Designing a minibinder against a secreted protein from Nonomuraea

The target is a secreted protein from Nonomuraea, or possibly one domain of it: MQTTWRRIQAGAAAVGAAAAITFGVPAEAQAAVGWLHFSGHDSVLDPPKGCHRMWAPEMTVVNNTDATVSFYGDVECFTNATAIIHSGKQGPVRKLTQSYLVWR

The starting binder has the sequence: MSRLDRRIARQFAQFRRSGISPRELGEFLSTLQEVQEGFLLRRLPNEDPREVRRELRELRRAYRRYRRQAAREAAQ

Modelled complex:
């Protein structure tokens, strides 16, 4: 079965690349600290910085992290935010959420 | 004025009204830029690279402008 993983010179490059992927994902190197709670969905511990996908109708969010989080109706965190929940605060998100942005 | 620039401007204004510090706003802009560059670069295999590069330059220019504005406000 060596042809499939053929090593794309995997022995050397893959190890280095895998290590970079494992540690070098920018969002994982920088993550908020604490719990992000969503009514009706699983909570997220230490959410990585960046844009996250979810599908959530109207909900309440509790931001027990040290970072601001904003919520969006598109999947790319790109349009106007529908809600902004600051560190240590909670509040409603009154529109469908398809993504949220963890600011740091 | 591009669509991208208008969207960044709207979020920038929205967040200033929400009591976000200028420093925190700079963090938002940096993070959102990283995200948007990632989405744009995923188009390269299937789209005209000249168009993707042009959009990337426009995106970088827009974020640079707003980061400079946020930094000026933070220095007050």

All structures and binding effects described here are computed predictions, not measurements.

Trial 1 makes the binder mutations E27->Q/F28->L, both in helix 2. E27 forms a salt bridge with target R104, and F28 rests against target L101 and W103. Predicted binding is much weaker, so the starting design remains the incumbent, the best design so far. The variant cannot be placed reliably on the target. Losing a charge pair and shrinking an aromatic side chain could each contribute.

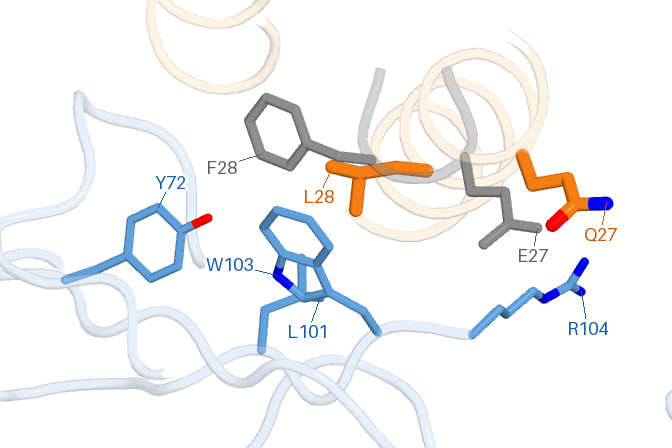
Binder mutations E27->Q/F28->L near target L101, W103 and R104, with old side chains in gray, new ones in orange and target residues in blue. Throughout, dashed lines are the polar contacts of just the one model drawn; the text counts only contacts that most of the models share.

Trial 2 tests Q11->M/V35->A. In helix 1, Q11 hydrogen-bonds to target Y72 and the backbone of target F78 and T79, while V35 in helix 2 touches target G50 and C51. The result is a large predicted loss. No dependable pose emerges, and although methionine cannot reproduce glutamine's hydrogen bonding, the two effects cannot be separated here.

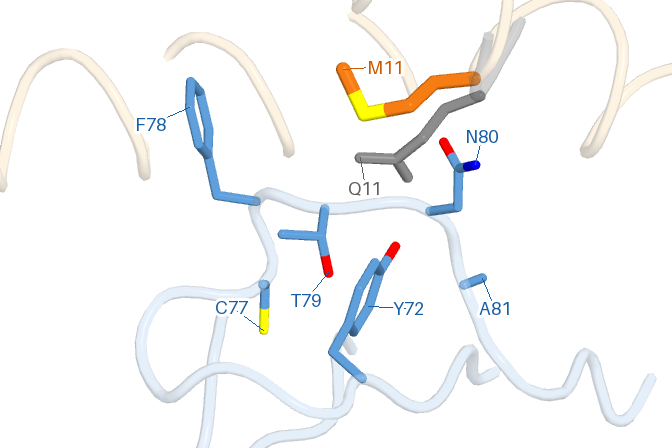
Q11->M, laid onto the earlier design's pose, near target Y72, F78 and T79.

Trial 3 combines L25->I/V35->A. L25, in helix 2, has no lasting contact with the target, whereas V35 lies against target G50 and C51. The pair is predicted to strengthen binding and becomes the incumbent. I25 also stays off the target, and A35 only grazes target C51. Elsewhere, binder I20 gains contact with target I84, while binder Q11 loses its hydrogen bond to target Y72 and its packing against Y72 and T79. These changes do not readily explain the gain, but the shared alanine points to Q11->M as the likelier problem in trial 2.

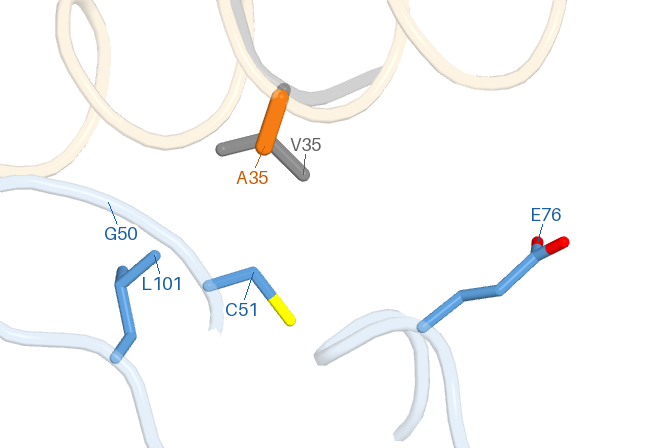
V35->A beside target G50 and C51.

Trial 4 introduces E27->Q/F39->Y. E27 pairs with target R104, and F39, farther along helix 2, now sits against target C51 and E76. Predicted binding is far weaker. Q27 merely brushes target W103 and R104, while Y39 hydrogen-bonds to target E76 but no longer packs against C51. The new bond apparently cannot repay the lost salt bridge and packing.

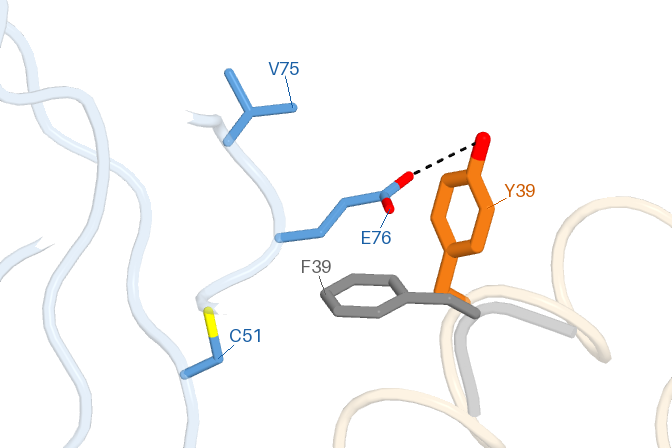
F39->Y beside target C51, V75 and E76.

Trial 5 changes the same positions with E27->H/F39->I, again replacing the partner of target R104 and the ring against target C51 and E76. This is predicted to be strongly deleterious, and the binding geometry is uncertain. Histidine carries no negative charge and isoleucine has less reach than phenylalanine, so either could be responsible.

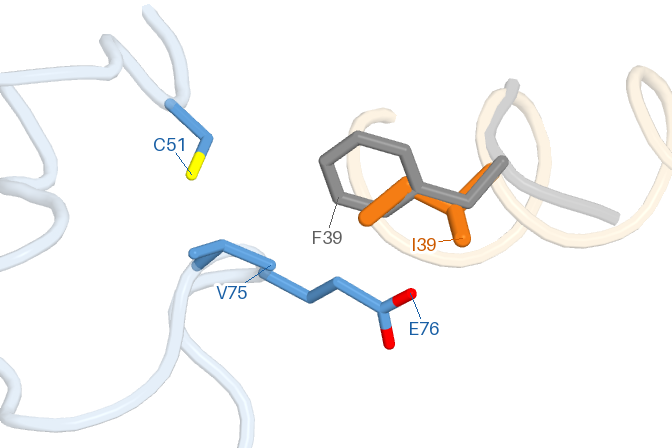
F39->I near target C51, V75 and E76.

In trial 6, F28->Y/F39->P alters two rings of helix 2, the first contacting target L101 and W103 and the second target C51 and E76. A large predicted loss follows, with no trustworthy pose. Proline is the natural suspect, since it removes the aromatic ring and lacks the backbone NH that a regular helix uses for hydrogen bonding.

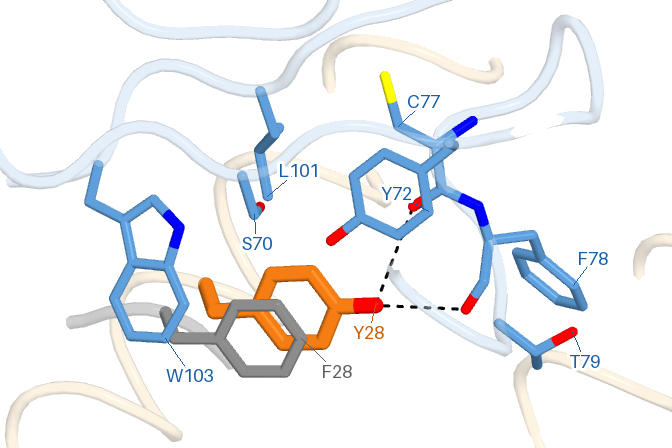
F28->Y among target Y72, L101 and W103.

Trial 7 makes Q14->K/T31->W. Q14, in helix 1, now only skims target N80, A81 and I84. T31, in helix 2, nestles among target K49, L101 and W103 and hydrogen-bonds to the W103 backbone. The mutations are predicted to weaken binding greatly, and the complex cannot be modelled with confidence. Tryptophan may be too large for threonine's site, and it gives up the hydroxyl group.

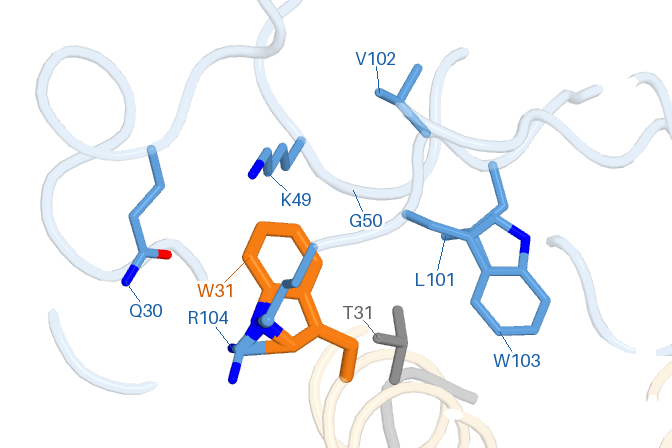
T31->W among target K49, L101 and W103.

Trial 8 tries L32->V/F39->E in helix 2, where L32 touches target C77 and L101 and F39 touches target C51 and E76. Predicted binding is weaker. The shorter V32 keeps only L101. E39 forms a salt bridge with target R53 but lies close to the like charge of E76, and binder Q36 loses its hydrogen bond to the E76 backbone. Repulsion and reduced packing plausibly outweigh the new charge pair.

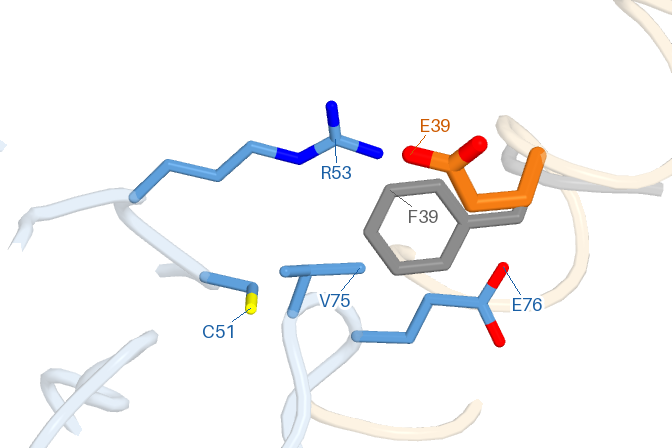
F39->E near target C51, R53 and E76.

Trial 9 pairs R7->K/F28->Y. R7, in helix 1, leans on target F78, and F28 on target L101 and W103. The combination is predicted to be beneficial, and both mutations join the incumbent. K7 hydrogen-bonds to the backbone of target F78 and contacts T79, while Y28 keeps both of the ring's partners. Binder I20 loses its contact with target I84. The new hydrogen bond may account for the gain, though neither mutation is tested alone. Tyrosine is evidently acceptable at 28, which adds to the case against proline in trial 6.

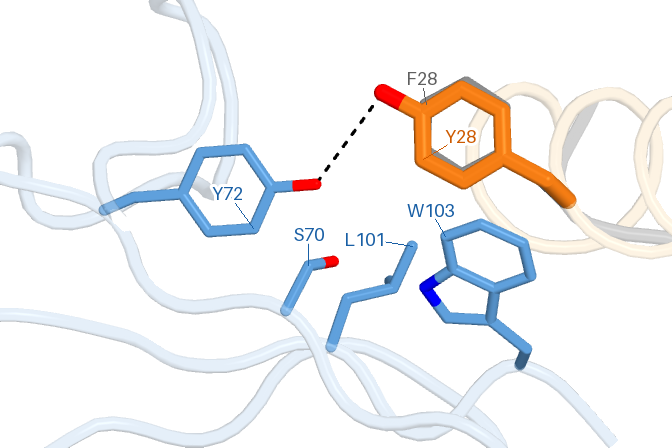
F28->Y with target S70, Y72, L101 and W103.

Trial 10 applies Q14->E/S18->R to helix 1, where neither residue now makes a persistent target contact. Predicted binding is stronger, and this variant takes over as the incumbent. E14 remains off the target and R18 just reaches target I84, so the contacts offer little explanation. Opposite charges four residues apart can stabilize a helix, which is one possible reason.

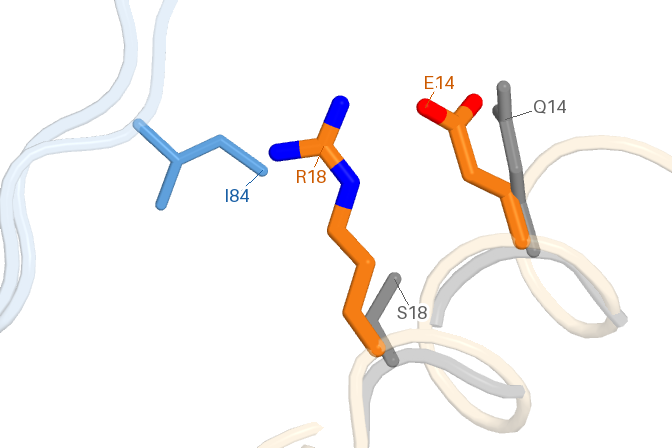
Q14->E/S18->R shown with target I84.

In trial 11 the mutations are F15->L/Q36->Y. F15, in helix 1, lies against target I84 and W103, and Q36, in helix 2, hydrogen-bonds to the backbone of target E76. The pair is predicted to be harmful. L15 retains only W103, while Y36 contacts target C77 and F78 and bonds to the C77 backbone. The pose shifts, bringing binder R18 onto target I84 and taking binder L32 off C77. The new contacts seem not to compensate for those they displace.

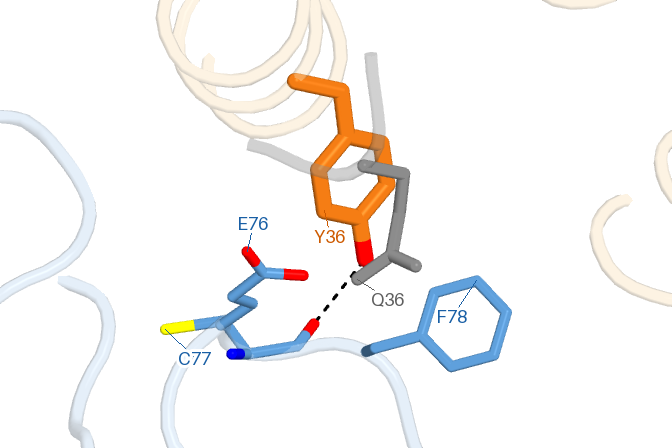
Q36->Y beside target E76, C77 and F78.

Trial 12 tests Q11->N/A35->M. Both old residues make only glancing contacts, Q11 with target N80 and A81 and A35 with target C51. Predicted binding weakens sharply, leaving no reliable pose to inspect. Methionine may crowd a position where trimming valine to alanine accompanied a gain, but the shorter amide at 11 could also matter.

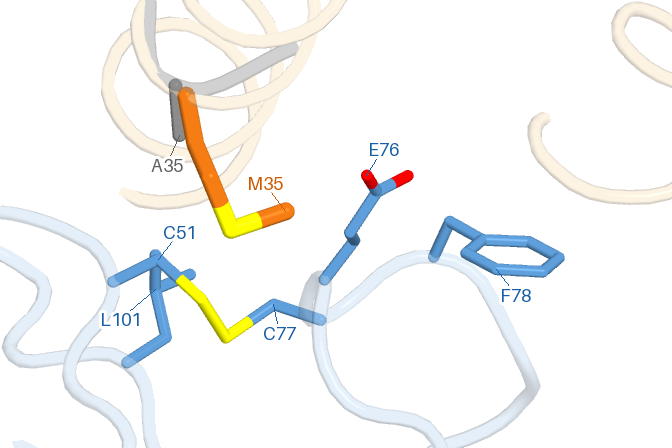
A35->M, laid onto the earlier design's pose, near target C51, C77 and L101.

Trial 13 makes F15->D/R42->E. F15 covers target I84 and W103, whereas R42, in helix 2, has no consistent target partner. The predicted loss is large. D15 hardly reaches I84, E42 stays out of contact, and binder E27 loses its packing against target R104. A short, charged side chain suits this hydrophobic patch poorly and is the likelier cause, although the charge reversal at 42 may contribute.

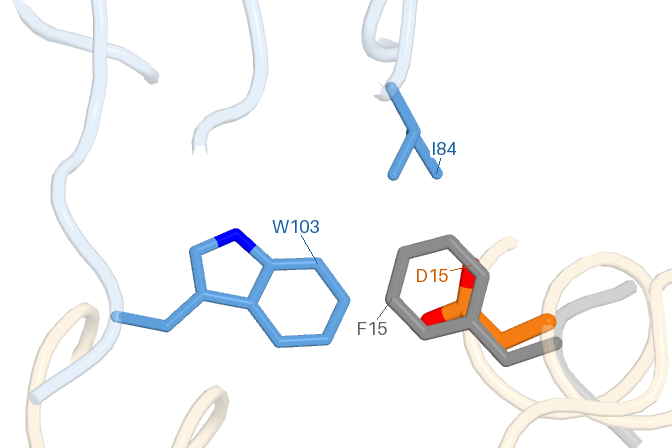
F15->D near target I84 and W103.

Trial 14 introduces R18->N/F39->M, replacing a light contact with target I84 and the ring that meets target C51 and E76. This is predicted to be very harmful. N18 makes no steady contact, and although M39 keeps both partners, binder Q36 loses its bond to the target E76 backbone. A flexible chain may support this end of the interface less well than a ring, and any helix-stabilizing pair between binder E14 and R18 would also be gone.

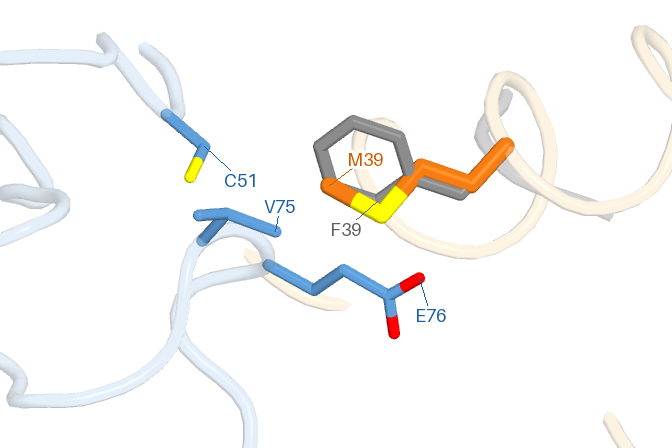
F39->M beside target C51, V75 and E76.

Trial 15 turns to E27->V/E34->Y. These helix 2 glutamates form salt bridges with target R104 and K49, respectively. Predicted binding is much weaker, and the variant has no well-defined placement. Neither replacement can balance a positive charge, so the loss of both bridges is a reasonable explanation.

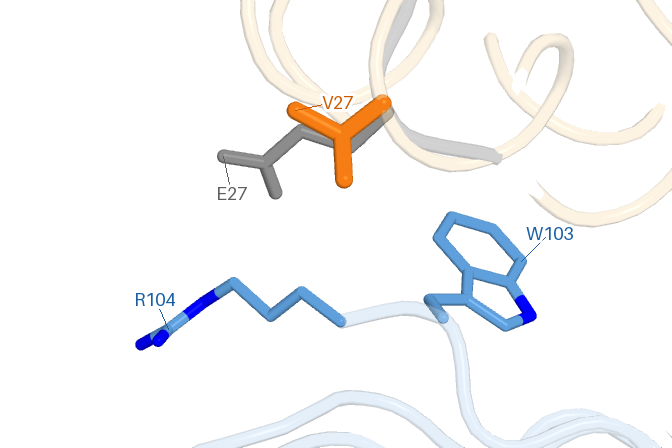
E27->V, laid onto the earlier design's pose, near target W103 and R104.

Trial 16 combines R18->M/F39->Y, where R18 grazes target I84 and F39 contacts target C51 and E76. The outcome is a predicted loss. M18 settles against I84, but Y39 touches only E76. Tyrosine also gives up C51 in trial 4, suggesting that its hydroxyl changes how the ring sits. The larger loss there hints that E27->Q carries its own cost, though the backgrounds differ.

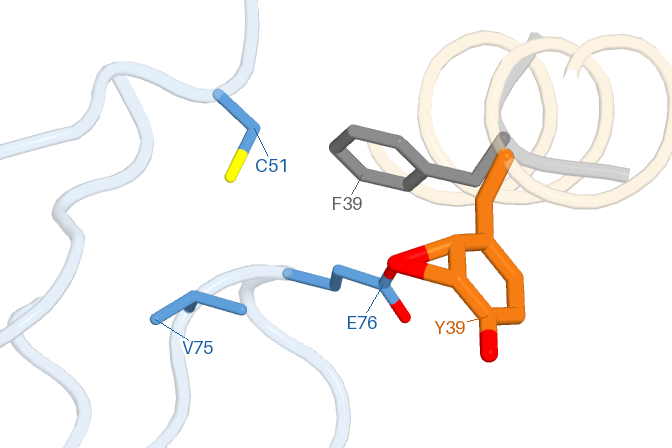
F39->Y with target C51, V75 and E76.

Trial 17 tries Y28->L/T31->F. Both old residues contact target L101 and W103, and T31 also touches target K49 and bonds to the W103 backbone. The change is predicted to weaken binding severely, and no credible pose is found. As in trials 1 and 7, losing the ring at 28 or forcing one into 31 could spoil the fit.

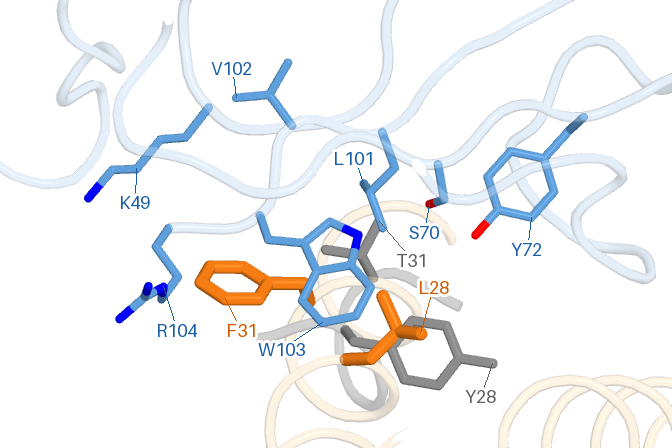
Y28->L/T31->F among target K49, L101 and W103.

In trial 18, E27->A/F39->M replaces the glutamate paired with target R104 and the phenylalanine against target C51 and E76. Predicted binding is far weaker. The pose is too uncertain to give contacts, but alanine cannot form the salt bridge, and methionine at 39 may add to the cost.

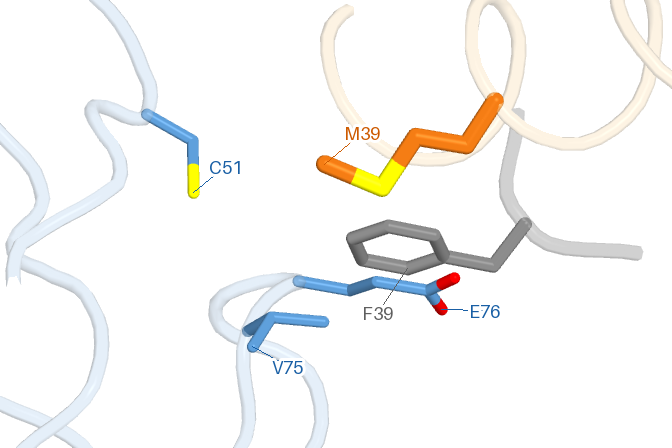
F39->M shown with target C51, V75 and E76.

Trial 19 makes K7->Y/L32->K. K7 lies along target F78 and T79 and bonds to the F78 backbone, while L32 contacts target C77 and L101. The pair is predicted to be highly deleterious. Y7 keeps only the packing against F78. K32 bonds to the backbone of target C77 and F78 and touches F78 and L101, but binder Q36 loses its bond to target E76. The lost hydrogen bonds and the price of placing a charge among nonpolar groups probably exceed what the new bonds return.

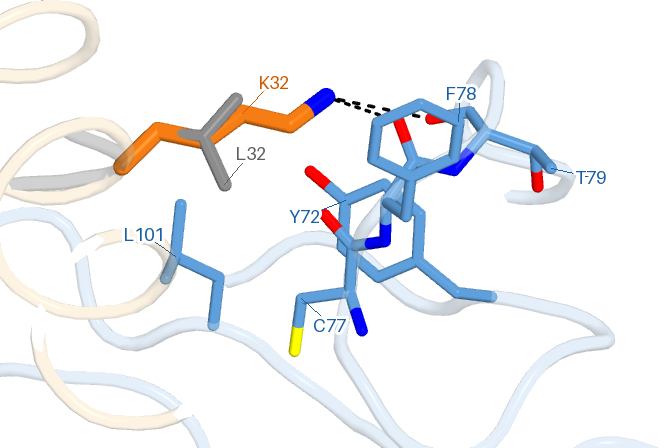
L32->K near target C77, F78 and L101.

The best design overall is the incumbent from trial 10. It carries R7->K/Q14->E/S18->R/L25->I/F28->Y/V35->A, has a confidently modelled interface, and is predicted to bind much more strongly than the starting design.

Its sequence is: MSRLDRKIARQFAEFRRRGISPREIGEYLSTLQEAQEGFLLRRLPNEDPREVRRELRELRRAYRRYRRQAAREAAQ

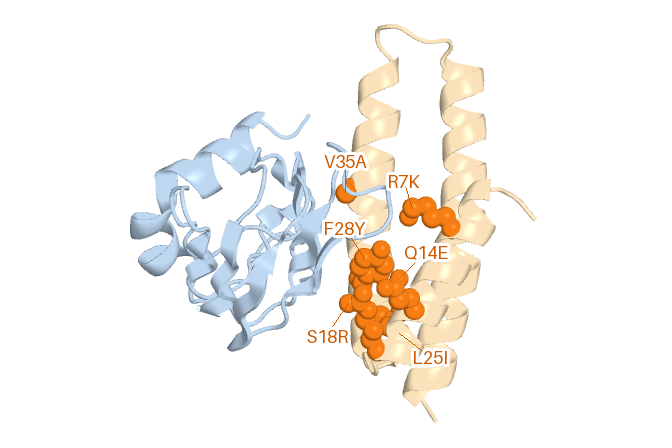
The whole final complex, with the target in pale blue, the binder in pale orange and side chains that differ from the start as orange spheres.

The predictions favor a binder that covers the hydrophobic surface around target I84, L101 and W103. Binder F15, I20, Y28 and L32 do this, with aromatic rings preferred at 15 and 28 and leucine at 32. Among them, the small T31 supplies a hydrogen bond to the target W103 backbone. Acidic binder residues 27 and 34 meet target R104 and K49, and binder K7, E24 and Q36 hydrogen-bond to target F78, T68 and E76, respectively. Phenylalanine is the favored residue at binder position 39, against target C51 and E76.

Because mutations come in pairs, these preferences are inferences, and those for binder I20 and E24 rest on contacts alone. Still, every variant that replaces binder E27 or F39 has weaker predicted binding. The predictions favor keeping both, keeping positions 31 and 35 small, and avoiding charged side chains at 15, 32 and 39. They also discourage adding a hydrogen bond or salt bridge at the expense of existing packing or of the bond between binder Q36 and the target backbone.